# Designing a minibinder against a bacterial alpha/beta hydrolase

The site on this bacterial alpha/beta hydrolase posed a mixed chemical problem: leucine and methionine side chains lay among acidic residues and exposed backbone. Covering nonpolar surface is generally favorable, but taking water away from polar groups is costly unless they find new partners.

Target sequence: MTPKLVIVPGLGDSGPDHWQTLWEQKFGASRVRHDDPENPTPQGWSARLQQVIEATPGDLILVGHSCGVLTIVHWAELYGGHLRVRGALLVGPTDAEQADMPALYPAVCQMAPVPLSPLPFPALVIASENDPYAGFERAEFFAQAWEAEFMTAGEAGHINTESGHGDWPDGEMLLSEAMHAWTPPDFVRL

Starting minibinder: MPAVERYLTDDERALFRELHGQFLAAAEKGDAARQRSIRSMGHFFFKHKPEEVLETLDEDLDAEAV

Predicted structure:
């Protein structure tokens, strides 16, 4: 059984050319949509994610970008995960604790402190070496704390529309492998 | 990729060759960051394989990183 994707956008939602929006359309994914996409709070954004998970049947793979990664980790801390969430792709995690974050995106500071508990599902952190919203070593530290796998996307900016990924073919390859690894063969094909 | 083929399915062999081809193209452009990302993808894809497979991947990619 192929799991369904749940797209978890970051601050300001993902525009029409963002790879998350293109994946939503291509794969028929569910998507988190916040009442105020400019106001990330741990409780509010976690509650919306929980609502989408509850409303989406079947096994799920979460796909978070930027502040959407923070949403997933806060949700896991507050709700303890969900039995149908089989894994998470965690792309370009934003460091809400970065020293210059109050000057860059003060609203993101509301997501601090970043939870550092192991995630209750397998995850892959994909980090860019020149991401302005998280140092590469910070992203690696987060992945270690979350007990997630960690990889470099090279110098991919913030892995957003402006850094120029289109539908992000590398990401689709990684998604395909992650879905295979995190959703074991369906024994119920009895 | 002679000795390690016994550990790979046909699809995995095709993936291995695809990564090698992308790495070669990045090396020809002098794109070191792209080379690092391709190597990182390969390590994720083949993480369940005997260590020998990852070592051969790294050796094949190192040979192309001129």

All structures and binding changes here came from a model's assessment of each variant's interface, not from measurement.

The 66-residue binder began with its third helix against the site. Its Met41, Phe44 and Phe45 covered the nonpolar patch around target Leu174, while its Ala33, Ser37 and Ser40 followed the target stretch from Met151 to Glu155. Binder Arg34, Arg36 and Lys47 formed salt bridges. Each trial made swaps in the working design, the best binder up to that point.

Trial 1. R34N with F45K was predicted to diminish binding sharply. On the binder's third helix, Arg34 had paired with target Asp170, and Phe45 had rested on target Met173, Leu174 and Glu177. The variant could not be placed reliably, plausibly because it gave up both a charge pair and nonpolar cover.

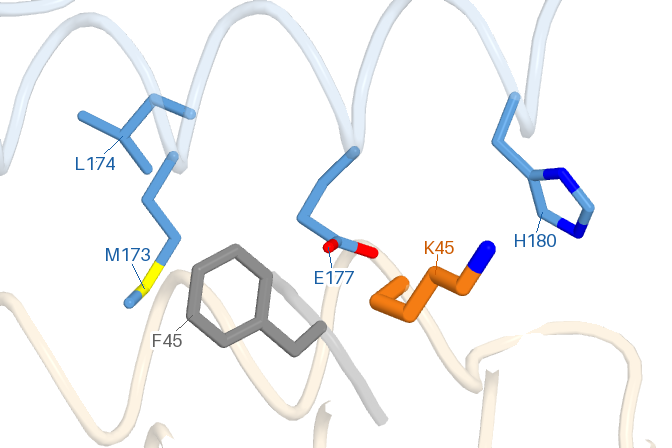
F45K near target Met173, Leu174 and Glu177, with the old side chain gray, the new one orange and target residues blue. The close-ups each come from a single predicted structure, whose polar contacts are dashed; only those that persist from model to model count as bonds in the text.

Trial 2. Computed binding fell steeply with S37A and M41A. Binder Ala37 still met target Ala153, as serine had. Binder Met41 had reached target Met151, Asp170 and Leu174, whereas alanine only grazed Met151 and Leu174, and binder Phe44 also lost Leu174. Thinner central packing was the likely cause, though the swaps were not tested separately.

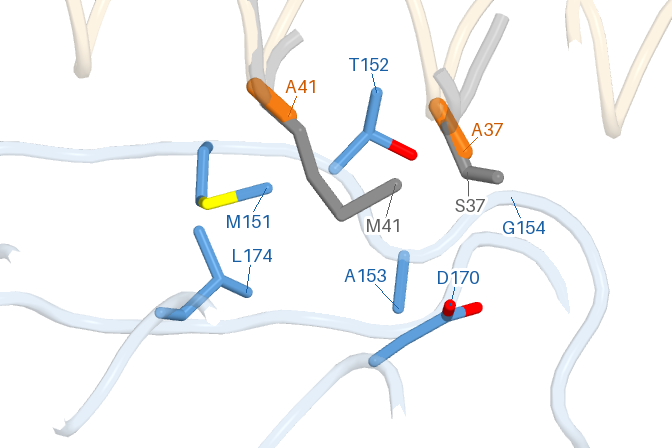
S37A and M41A beside target Met151, Ala153 and Leu174.

Trial 3. The variant carrying Q22N and M41G ranked far lower. Gln22, on the binder's second helix, had only brushed target Asp170. Glycine at binder position 41 removed the side chain covering target Met151 and Leu174, and glycine also tends to destabilize helices. Either effect might explain why no dependable pose emerged.

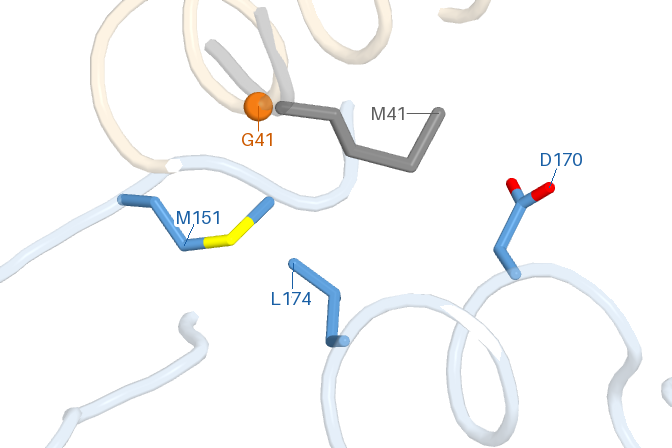
M41G laid onto the earlier pose, with target Met151, Asp170 and Leu174.

Trial 4. With R36N and F45Y, the modelled interaction got much weaker. Binder Arg36 had bridged target Glu129 and Glu155, which short, neutral asparagine could not do. Tyrosine kept the ring at binder position 45 but added a hydroxyl, perhaps unwelcome near target Met173 and Leu174. The new contacts were too uncertain to interpret.

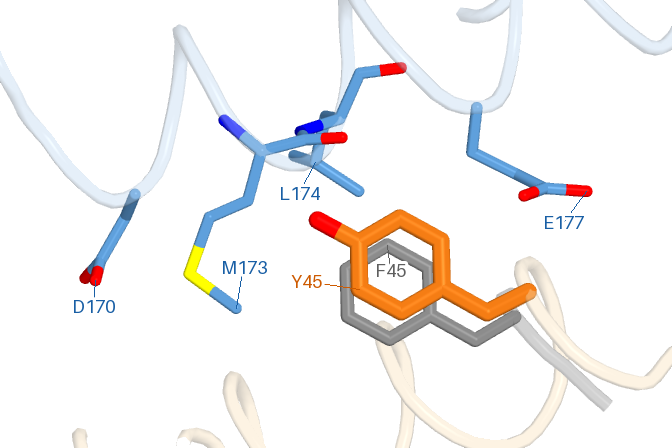
F45Y beside target Met173, Leu174 and Glu177.

Trial 5. R34K and S37T sent computed binding far down. Binder Lys34 kept the salt bridge to target Asp170, while Thr37 stayed against target Ala153 and added a hydrogen bond to the Gly154 backbone. Binder Met41 gained target Met173, but binder Ala33 lost Gly154. Branched threonine may have crowded the target loop, although the contacts did not explain so large a drop.

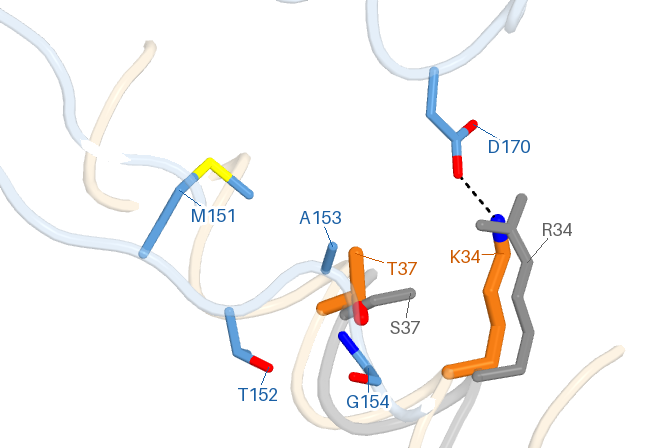
S37T and R34K with target Ala153, Gly154 and Asp170.

Trial 6. A33S with E64Y was predicted to boost binding. Binder Ala33 had leaned on target Gly154 and Glu155. Serine stayed against Glu155 and hydrogen-bonded to its backbone, offering a polar partner with little extra bulk. Position 64, on the binder's fourth helix, made no lasting target contact before or after, so serine was the likelier contributor, though it was not tested alone. Both swaps entered the working design.

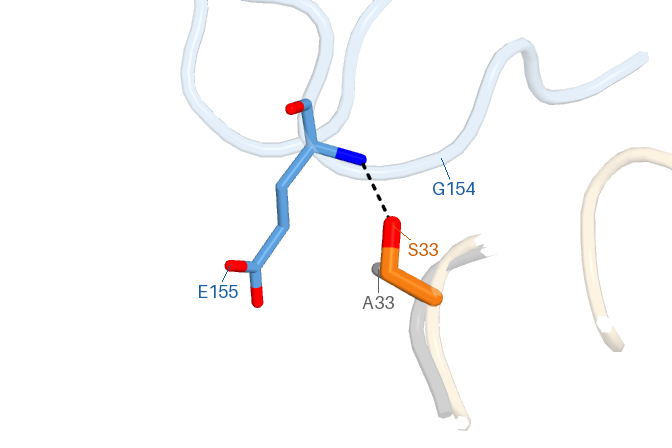
A33S beside target Gly154 and Glu155.

Trial 7. After F44E and K47Q, the binder was predicted to bind far more weakly. Its Phe44 had spanned target Leu124, Glu149, Leu174, Glu177 and Ala178, and its loop residue Lys47 had paired with Glu149. No trustworthy pose remained. Adding an acid among acids while removing a positive charge probably compounded the loss of the ring.

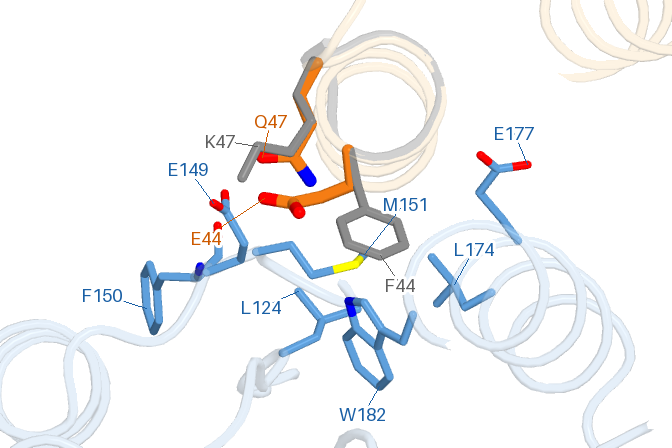
F44E and K47Q laid onto the earlier pose, with target Leu124, Glu149, Leu174 and Glu177.

Trial 8. S33L plus S40R ranked far below the working design. Binder Ser33 and Ser40 had hydrogen-bonded to the backbones of target Glu155 and Thr152, respectively. Now the binder shifted: its Leu33 skimmed target Pro122, Ala181 and Trp182, and its Arg40 met the target's Leu119 backbone, Pro120 and Glu147. Binder Arg36 lost its salt bridges, and Ser37 left target Ala153. The larger side chains probably did not fit the original arrangement.

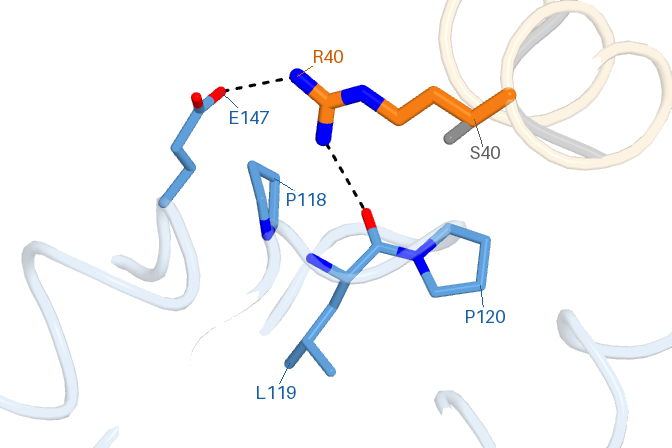
S40R near target Leu119, Pro120 and Glu147, with the old binder laid onto the new pose.

Trial 9. S40N and F44Q greatly weakened the modelled interaction. Binder Ser40 had fitted against target Met151 and Thr152, where asparagine may have been too bulky. Glutamine replaced the binder's Phe44 ring with a polar amide, presumably a poor partner for target Leu124 and Leu174. The variant's placement was unresolved.

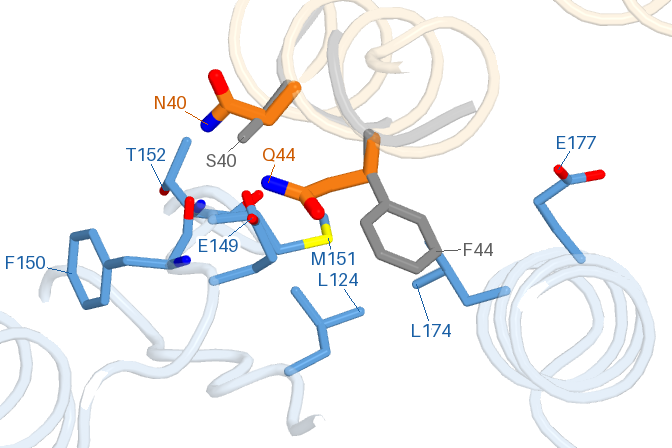
F44Q and S40N laid onto the earlier pose, with target Leu124, Met151, Thr152 and Leu174.

Trial 10. Computed binding dropped heavily with M41F and F45N. Binder Met41 and Phe45 had both touched target Leu174. A rigid ring might have fitted less well than flexible methionine, and asparagine offered little nonpolar surface, but there was no credible pose in which to check either idea.

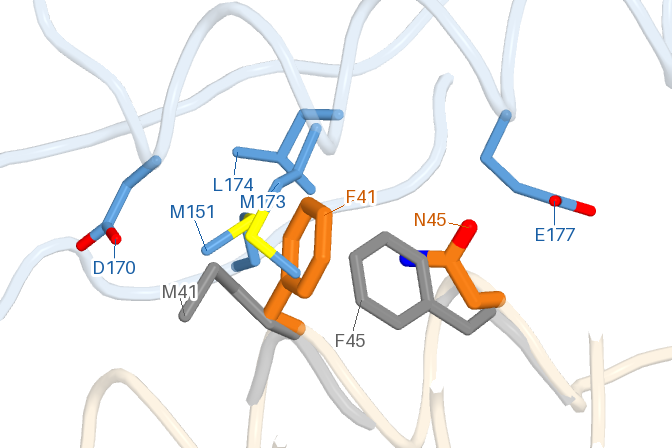
M41F and F45N laid onto the earlier pose, with target Met151, Met173 and Leu174.

Trial 11. Pairing S33N with F45K was predicted to diminish binding severely. The binder lost the serine that had bonded to the target's Glu155 backbone, along with the ring over target Met173 and Leu174. As in trial 1, no clear pose formed, suggesting that lysine suited this patch poorly, although each trial included another swap.

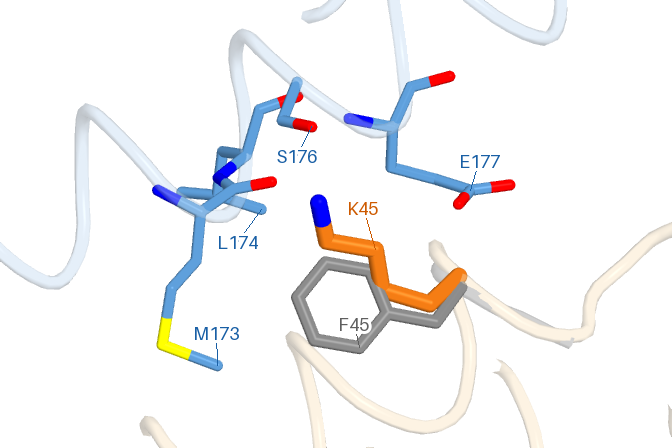
F45K laid onto the earlier pose, with target Met173, Leu174 and Glu177.

Trial 12. M41L with F44A ranked much lower. Binder Leu41 kept target Asp170 and Leu174 but not Met151, and Ala44 made only glancing contact with target Met151, Leu174 and Glu177. Binder Phe45 lost Leu174, while binder Leu15 settled against target Met173. Both replacements were nonpolar, so size and shape apparently mattered too.

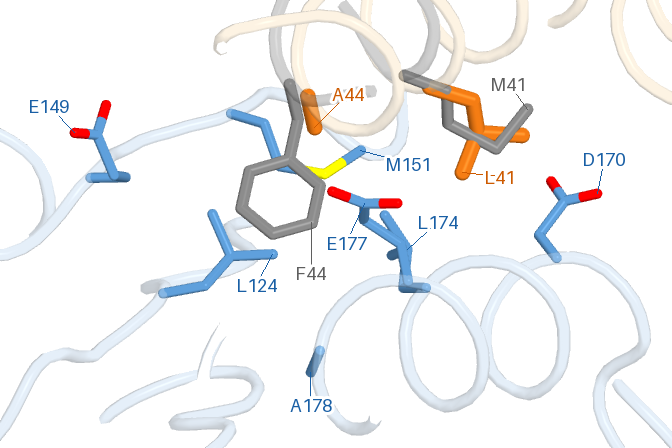
F44A and M41L with target Leu124, Met151, Asp170 and Leu174.

Trial 13. The modelled interaction became far weaker with L19Y and R36I. Leu19, on the binder's second helix, had scarcely reached target Met173. Isoleucine could not replace the salt bridges from binder Arg36 to target Glu129 and Glu155. That loss was a plausible cause, but the pose was too uncertain to rule out the tyrosine.

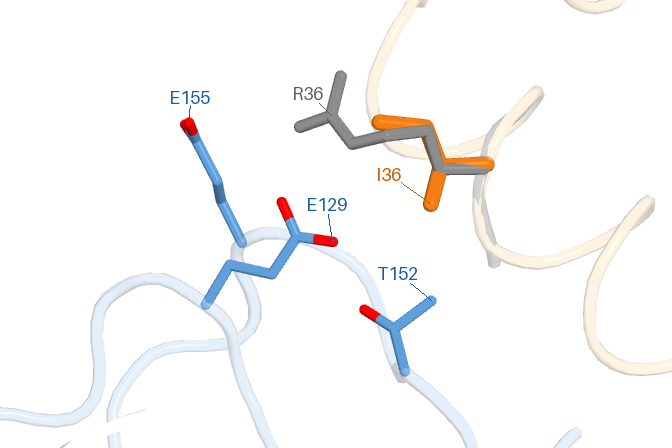
R36I beside target Glu129, Thr152 and Glu155.

Trial 14. L15I and S40K gave a variant predicted to bind much more weakly. Binder Leu15, on the second helix, had lightly touched target Met173 and Glu177, whereas isoleucine held no steady contact. In a different pose, binder Lys40 traded serine's partners, target Met151 and Thr152, for the Leu119 backbone, Pro120 and a salt bridge with Glu147. This echoed trial 8, suggesting that long, positive side chains here displaced the binder.

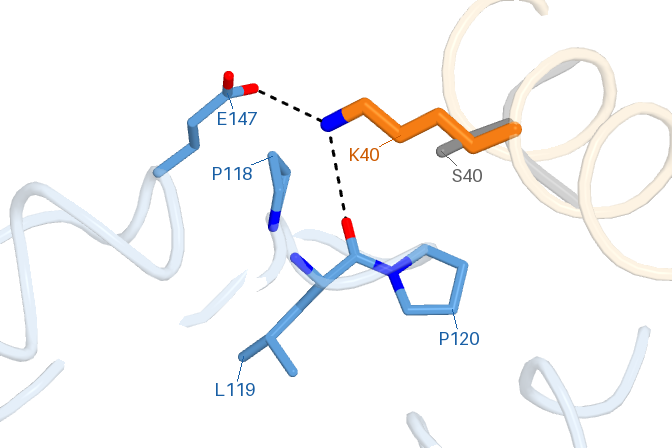
S40K near target Leu119, Pro120 and Glu147, with the old binder laid onto the new pose.

Trial 15. Computed binding went up with S37A and K47R. Binder Ala37 kept serine's contact with target Ala153. Where binder Lys47 had paired only with target Glu149, arginine's broad charged group bridged Glu149 and Glu177, although binder Phe44 lost target Ala178. The added bridge, alanine's preference for helices, or both may have helped. Both swaps joined the working design, and the result pointed to M41A as the liability in trial 2.

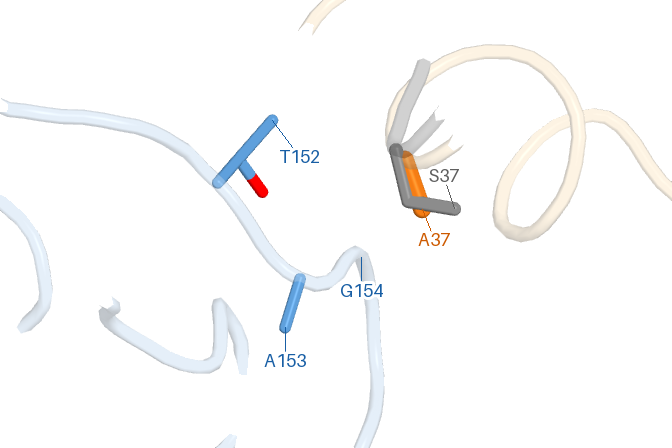
S37A beside target Thr152, Ala153 and Gly154.

Trial 16. L19K with R34K ranked lower than the working design. Binder Lys19 lay against target Met173 more fully than leucine had, and binder Phe44 regained target Ala178, but Lys34 lost arginine's salt bridge to target Asp170. Lysine had kept that bridge in trial 5, so it may simply have been a less dependable partner.

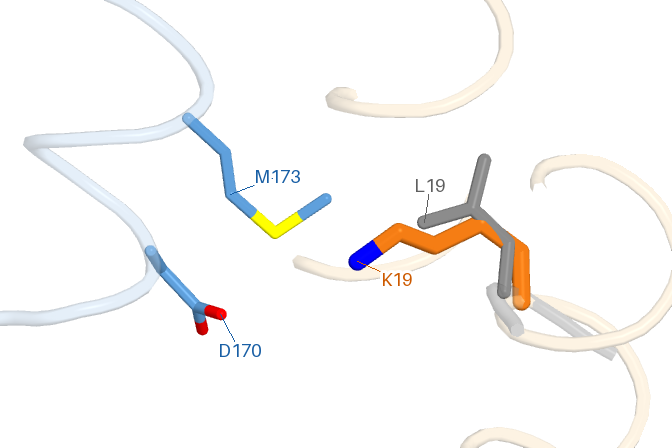
L19K near target Asp170 and Met173.

Trial 17. A3E and E55R left computed binding essentially unchanged. These positions, on the binder's first and fourth helices, had no persistent target contact before or after, which probably explained their tolerance of new charges. Neither swap was kept.

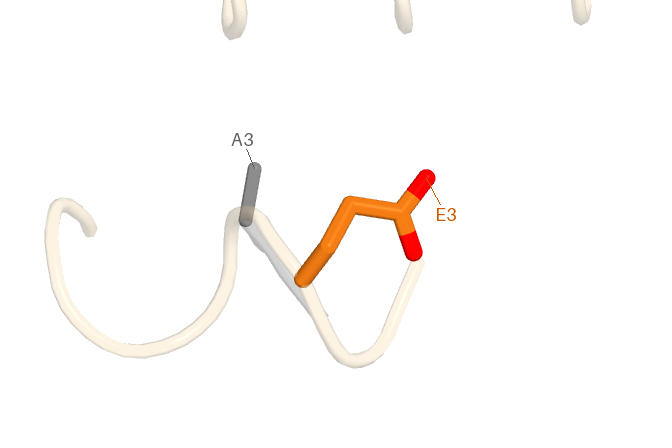
A3E, with no target residue near enough to draw.

Trial 18. The modelled interaction got weaker with L15E and F44V. Binder Leu15 had grazed target Met173, whereas glutamate put a negative charge near target Glu177. Binder Val44 kept target Leu124 and Leu174 and gained Met151, but lost the ring's contacts with Glu149 and Glu177. Repulsion and reduced cover could both have contributed.

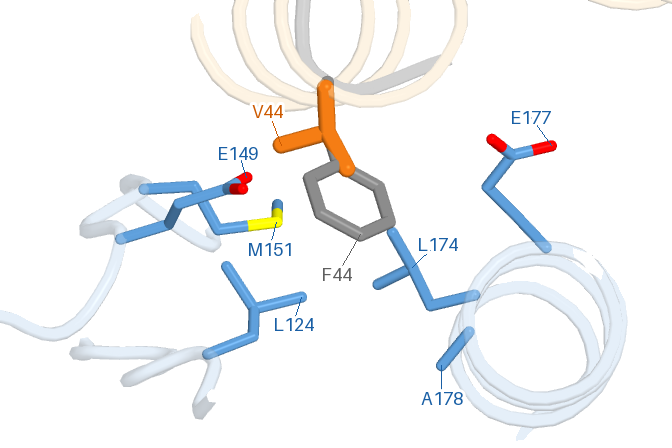
F44V with target Leu124, Glu149, Met151, Leu174 and Glu177.

The best design overall came from trial 15. It carried A33S, S37A, K47R and E64Y, ranked higher than the start and had a confidently predicted interface.

Final sequence: MPAVERYLTDDERALFRELHGQFLAAAEKGDASRQRAIRSMGHFFFRHKPEEVLETLDEDLDAYAV

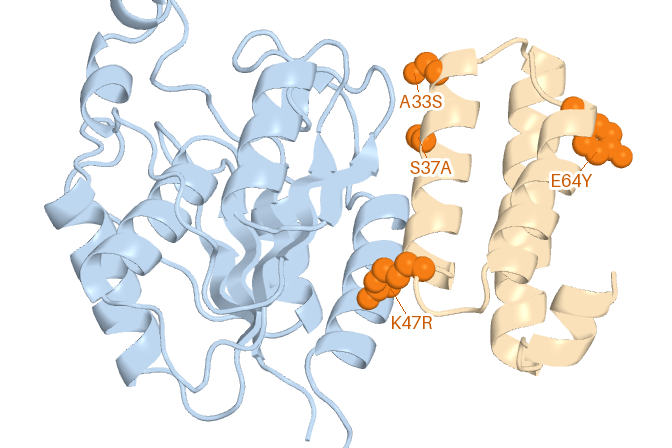
The final complex, with the target pale blue, the binder pale orange and side chains that differ from the start as orange spheres.

For this target, the predictions favored a helix with a nonpolar center and positive edges. Binder Met41, Phe44 and Phe45 supplied large nonpolar side chains over target Leu124, Met173 and Leu174. Around them, binder Arg34 paired with target Asp170, Arg36 with target Glu129 and Glu155, and Arg47 with target Glu149 and Glu177. Small residues were favored along the target backbone: binder Ser33 and Ser40 for hydrogen bonds to target Glu155 and Thr152, and Ala37 for a close fit against target Ala153.

Because swaps came in pairs, the lessons for single positions remained inferences. The predictions argued against bulk at binder positions 33, 37 and 40, smaller or polar side chains at 41, 44 and 45, replacing the interface arginines, and placing negative charge near the target's acidic rim.